The binder covers a largely hydrophobic surface of the putative polyhydroxyalkanoic acid system protein (PHA_gran_rgn), where aromatic side chains lie beside helices bearing leucines and lysines.

Target sequence: MSKPIIIVIPHQLGRAEAGRRLKSGLAGIETTLRDKLPILEQTWTEDHLEFRIRLFGYATGGSIDVEDDAVRLLVQLPWPLAVLASKATALIQKQGRTMLEKK

Starting minibinder, 93 residues: SLKELFIEAIQNADSRDAAIAAIIAVGAENGVTLTEKEAQDILEEYFKDAGFTKSEETVKALREFFGEDDDDGELRLTDEEIDAFWDALYPNQ

Modelled complex:
Amino acid sequence: MSKPIIIVIPHQLGRAEAGRRLKSGLAGIETTLRDKLPILEQTWTEDHLEFRIRLFGYATGGSIDVEDDAVRLLVQLPWPLAVLASKATALIQKQGRTMLEKK
Amino acid sequence: SLKELFIEAIQNADSRDAAIAAIIAVGAENGVTLTEKEAQDILEEYFKDAGFTKSEETVKALREFFGEDDDDGELRLTDEEIDAFWDALYPNQ
């Protein structure tokens, strides 16, 4: 069982707007990154997403919780990628902030 | 097939040592006694089949994935990080 990474992305959008932007951004990423980061499953329950992906041959997954002032992301990193956890965290934080920006 | 069972065992492991042990266990359950070296070879073949052949082409792909044109260079993989990644997959003897 892989050790998860936890990412918190602050925002001032409120839960409903953050959720809307996140859903839109994830749909765009799925189209763009399909070959590099296949999304195997995703299931929304109100403000909670459960997802499974294929990451470098591994089937893994995580969750996203949308709150009034933050988005909280949990991602399971396969053990070969654990040495890159800091870079993966930074990448996800940058992409998440971009999705939540007004523009 | 036995290869599919090995792949499943590898994907459910949470460390290199756990993956090697799982490969040996799957072999034993299916009538094949594997040495540690044979299990290591199976694991390394899995990484090669997954696209992680130890090569400059793979390094280039990793750097592109993390964003080689990042504004601050914060996302760029250092040589030390690349070396650590290779050591995790293909430890030197």

All structures here are computed, so every effect on binding is a prediction, not a measurement. Each candidate is built from and compared with the reference, the best design so far. Changes are always in the binder, and target residues are marked as such.

## Candidate 1

What follows from F to Y at position 66 and L to M at 77?

A large predicted loss. In the reference, F66 in helix 4 rests against target L84, K87 and L91, and loop residue L77 against target K87. The candidate cannot be placed reliably, so its contacts are unknown. Burying a hydroxyl among leucines may be costly.

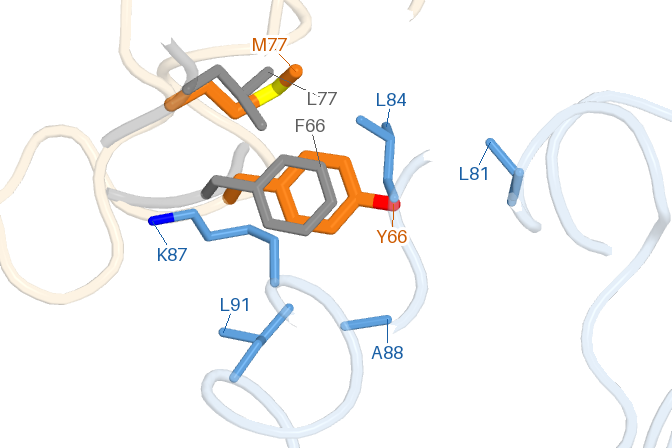
F to Y at 66 and L to M at 77 near target L84, K87 and L91, with old side chains gray, new ones orange and target residues blue. Here and below, any dashes link polar atoms that lie close in one sampled model; the description keeps to bonds found in a majority of the models.

## Candidate 2

How about Q to G at position 11, R to K at 16 and E to Y at 68?

These changes are predicted to impair binding severely. Q11 had hydrogen-bonded to target G57's backbone and touched target Y58, R16 lay against target W79, and E68 had no steady partner. Again no dependable pose emerges, though glycine could plausibly loosen helix 1.

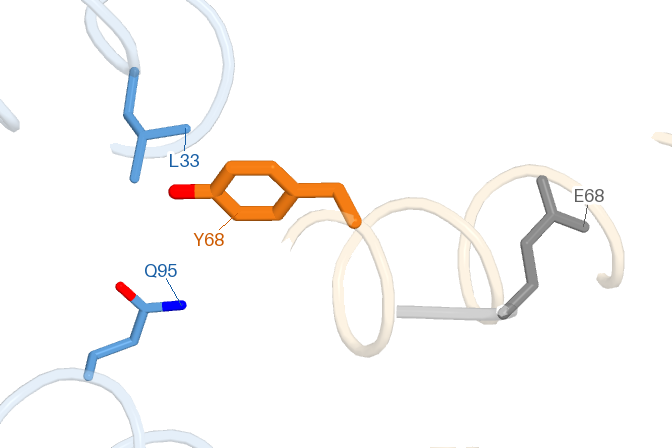
E to Y at 68, overlaid on the reference pose, with target L33 and Q95.

## Candidate 3

What comes of Q to N at position 11, F to V at 66 and R to M at 76?

The predicted loss is large. N11 only grazes the target, and V66 keeps target K87 but loses the neighboring leucines. M76 retains the backbone hydrogen bond to target K87. The shorter side chains at 11 and 66 probably lack reach.

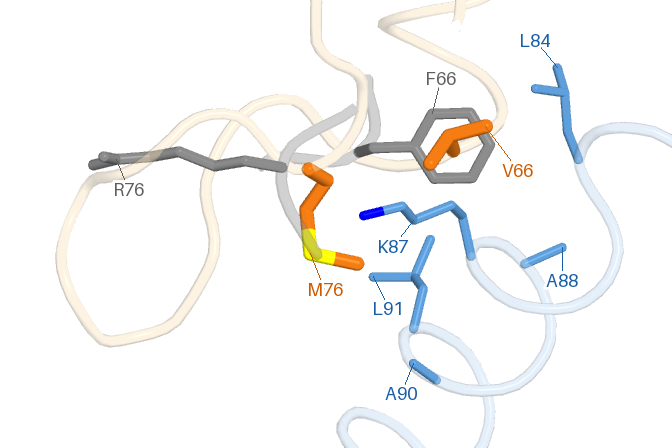
F to V at 66 and R to M at 76, with target L84, K87 and L91.

## Candidate 4

What about R to Q at positions 16 and 76, with A to P at 88?

This is predicted to impair binding. Both glutamines preserve the arginines' contacts, while P88 gives up alanine's faint touch on target W79 and V83. Hydrogen bonds to target G57 also disappear. Proline may disturb helix 5.

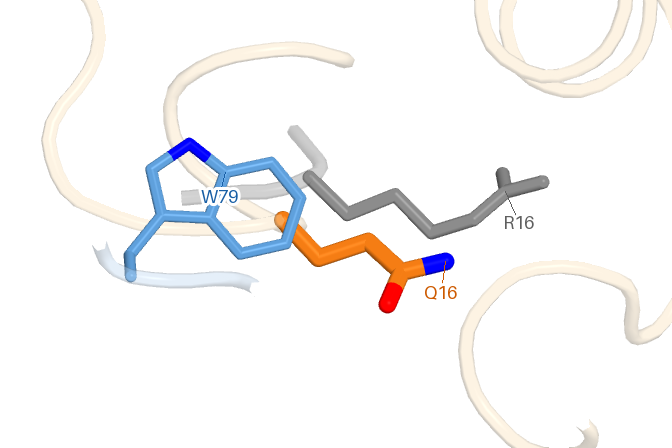
R to Q at 16, with target W79.

## Candidate 5

What do A to R at position 61 and A to N at 88 do?

They are predicted to improve binding, and this becomes the reference. Where alanine hardly reached, N88 hydrogen-bonds to the backbone of target W79 and P80 and rests on target V83. Position 61 has no steady contact either way, making the amide the likelier contributor.

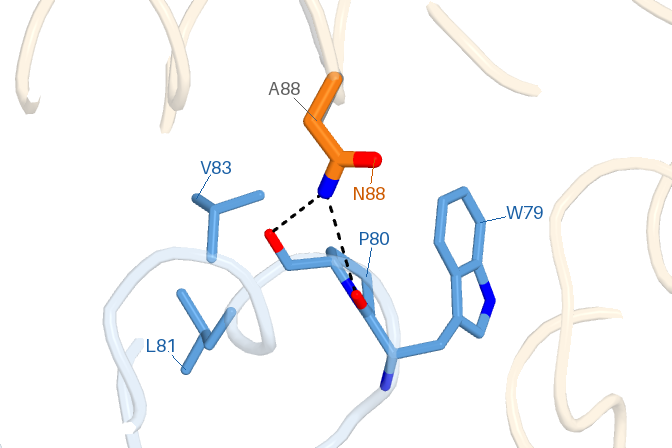
A to N at 88, with target W79, P80 and V83.

## Candidate 6

How do N to W at position 12 and F to Y at 47 fare?

They bring a predicted loss. W12 turns a glancing contact with target M1 into a backbone hydrogen bond. However, Y47 in helix 3 keeps target W79 while losing target P80, and binder F85 leaves target L84. The lost packing may outweigh the new bond.

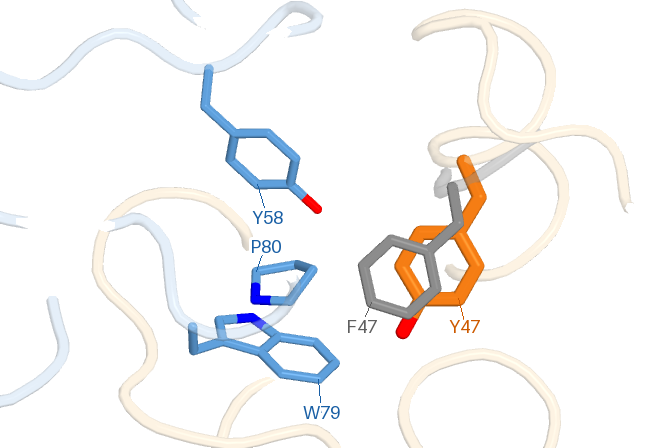
F to Y at 47, with target Y58, W79 and P80.

## Candidate 7

What results from Q to E at position 40, E to L at 74, N to A at 88 and L to F at 89?

Predicted binding falls sharply. Position 40 stays off the interface, L74 gains a backbone bond to target K87, and F89 still meets target P80. A88 forfeits asparagine's hydrogen bonds, a likely cause but not an isolated one.

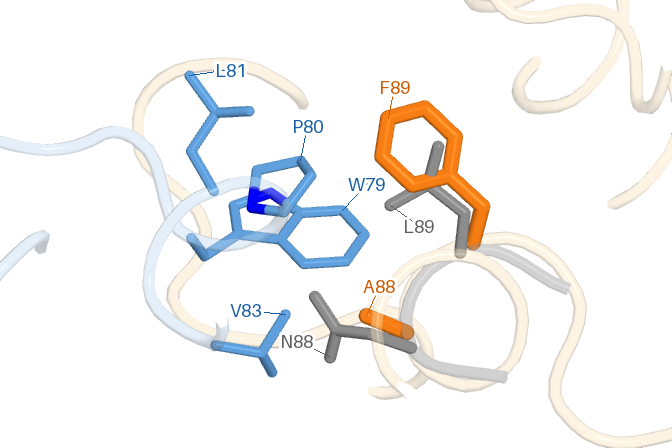
N to A at 88 and L to F at 89, with target W79, P80 and V83.

## Candidate 8

What happens with F to L at position 47, E to D at 64, D to L at 69 and D to N at 87?

A predicted gain, and all four changes carry forward. Unlike the unengaged aspartate, L69 in helix 4 meets target L91, and its backbone bonds to target Q95. L47 keeps only target W79, while D64 and N87 have no steady partners. Leucine meeting leucine plausibly explains the gain.

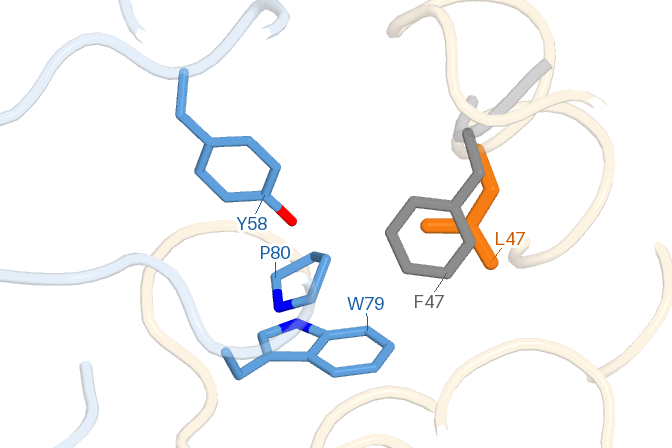
F to L at 47, with target Y58, W79 and P80.

## Candidate 9

How about R to L at position 16, F to T at 65 and D to N at 72?

Together they are predicted to impair binding. L16 still touches target W79, but small T65 barely reaches the patch F65 covered: target K36, L37, L55 and F56. Neutral N72 loses the salt bridge to target K94. Either loss could matter.

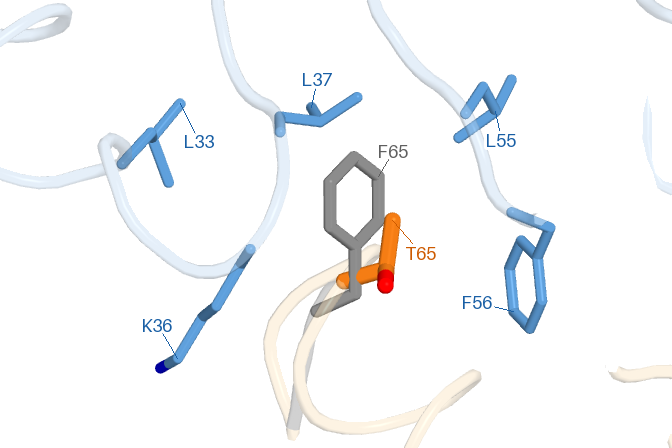
F to T at 65, with target K36, L37, L55 and F56.

## Candidate 10

What follows from R to E at position 16, Y to L at 46, L to G at 69 and R to K at 76?

A steep predicted loss. Positions 16 and 76 hold their contacts, but L46 lets go of target Y58, and G69 of target L91 and Q95. Uncovering those surfaces probably contributes.

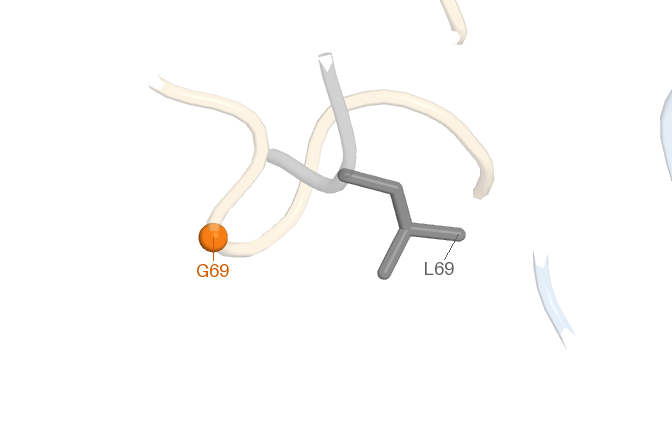
L to G at 69, with the old binder overlaid on the new pose and no target residue near enough to draw.

## Candidate 11

What comes of A to K at position 50, L to N at 75, R to W at 76 and N to D at 88?

The set is predicted to impair binding greatly, although K50 gains a bond to target G57 and W76 keeps its backbone bond. Polar N75 loses leucine's packing against target A90 and L91 and its backbone bond to target K87. D88 still bonds to target W79, but no longer to its backbone, perhaps because aspartate lacks the amide's donor.

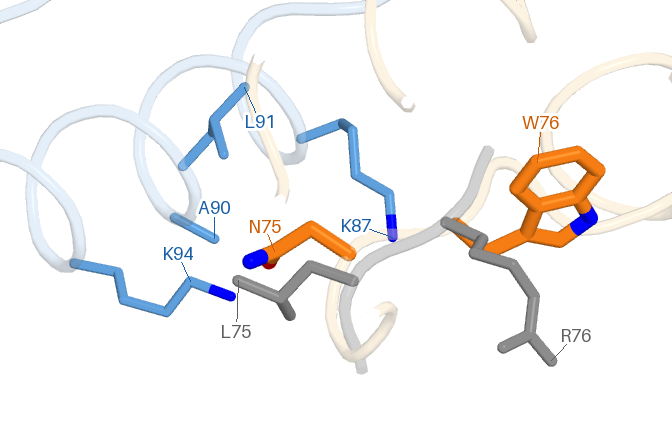
L to N at 75 and R to W at 76, with target K87, A90 and L91.

## Candidate 12

How do L to F at position 75, N to D at 88 and L to A at 89 fare?

The result is a predicted loss. F75 preserves the hydrophobic packing but drops the backbone bond to target K87. D88 again misses target W79's backbone, and A89 no longer reaches that residue. Packing alone may be insufficient at 75.

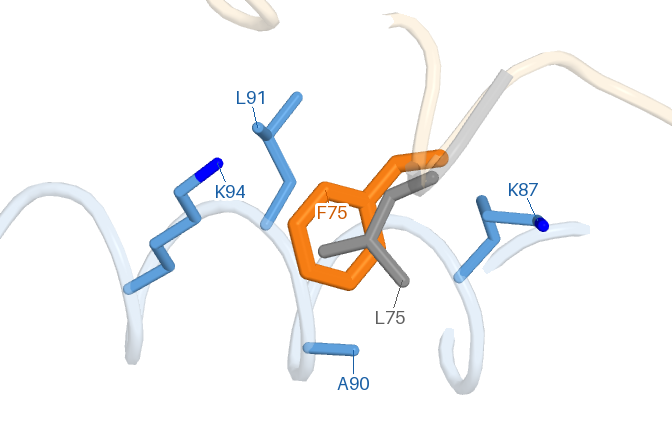
L to F at 75, with target K87, A90, L91 and K94.

## Candidate 13

What about Y to H at position 46, K to R at 48 and F to M at 52?

They are predicted to improve binding, giving a new reference. H46 keeps a ring against target Y58 and adds a hydrogen bond to it. Loop residue M52 holds target F56 and L81 but releases target Y58 and P80, while position 48 stays unengaged. Binder Q11 gains target A59 and P78, so the benefit may involve a wider resettling.

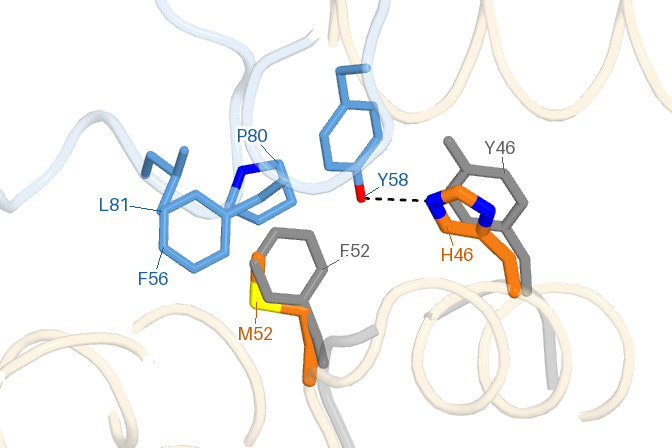
F to M at 52 and Y to H at 46, with target F56, Y58 and L81.

## Candidate 14

What do M to F at position 52, R to A at 61 and L to D at 69 do?

These reversions are predicted to impair binding. F52 regains its broader contacts, but A61 loses the hold arginine now has on target F56. D69 abandons target L33, L91 and Q95, again suggesting that this site suits a hydrophobic side chain.

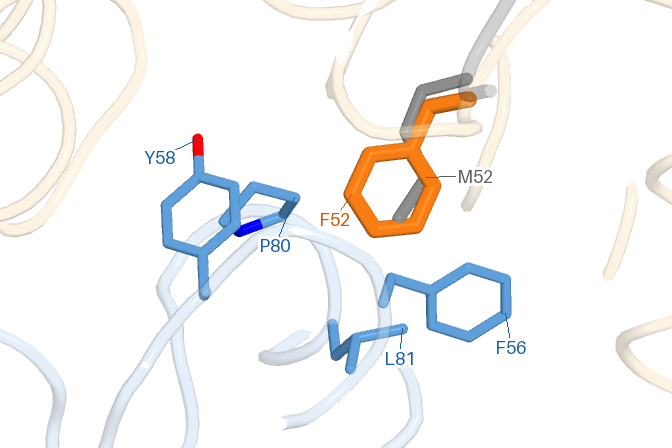
M to F at 52, with target F56, Y58, P80 and L81.

## Candidate 15

What results from D to E at position 14 and A to M at 84?

Predicted binding is essentially unchanged, and the reference stands. Before and after, position 14 only brushes target W79, and position 84 target V83. The longer side chains apparently find little more to grip.

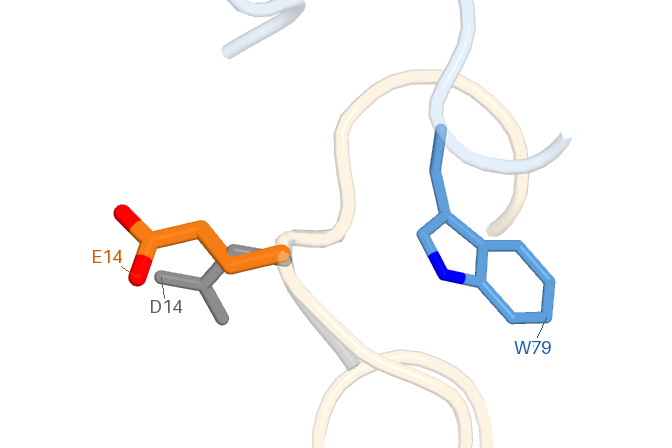
D to E at 14, with target W79.

## Candidate 16

What happens with Q to S at position 11 and E to P at 74?

There is a large predicted loss. S11 keeps most of glutamine's contacts but misses target A59's backbone, and P74 loses the salt bridge to target K94. The contacts only partly explain so big an effect; proline may also constrain the loop.

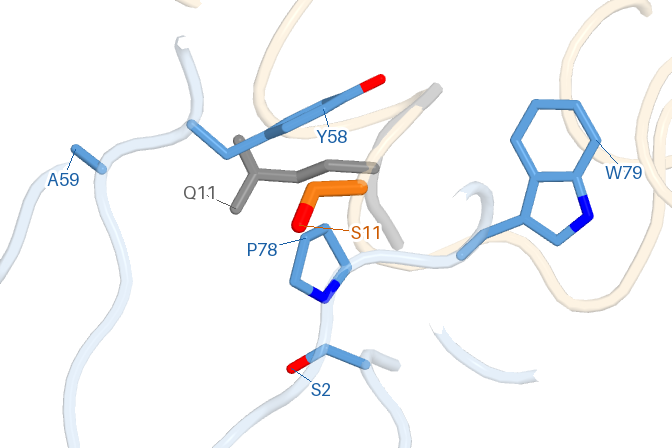
Q to S at 11, with target Y58, A59, P78 and W79.

## What this target wants

Candidate 13 is the best design, with a large predicted gain over the start. It also carries the changes from candidates 5 and 8.

Final sequence: SLKELFIEAIQNADSRDAAIAAIIAVGAENGVTLTEKEAQDILEEHLRDAGMTKSEETVKRLRDFFGELDDDGELRLTDEEIDAFWNNLYPNQ

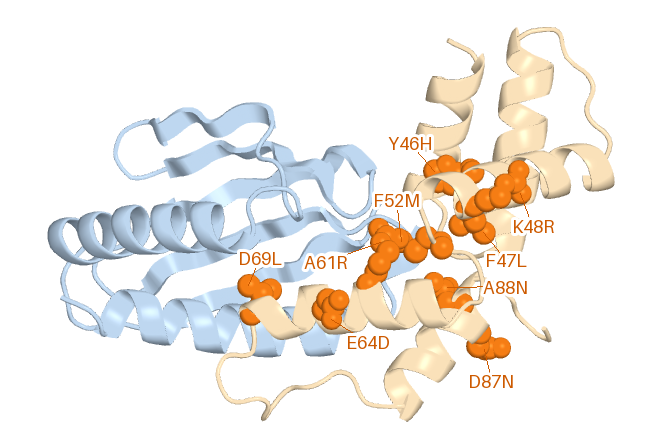
The final complex, with the target pale blue, the binder pale orange and side chains differing from the start as orange spheres.

The predictions favor hydrophobic coverage: binder F65 and M52 around target F56, and binder F66, L69 and L75 around target L91. They also favor well-placed hydrogen bonds, from the amides of Q11 and N88 to the backbone of target A59 and W79 respectively, and from H46 to target Y58. Acidic binder residues at 68, 72, 74 and 81 pair with the target's lysines.

The models disfavor shrinking positions 11, 65, 66 or 69, putting polar side chains at the hydrophobic sites, replacing N88 with alanine or aspartate, and removing acids facing target K94. Every candidate replacing R16 or R76 also shows a predicted loss, though their contacts usually survive. Because changes always come in groups, each single-position preference remains an inference.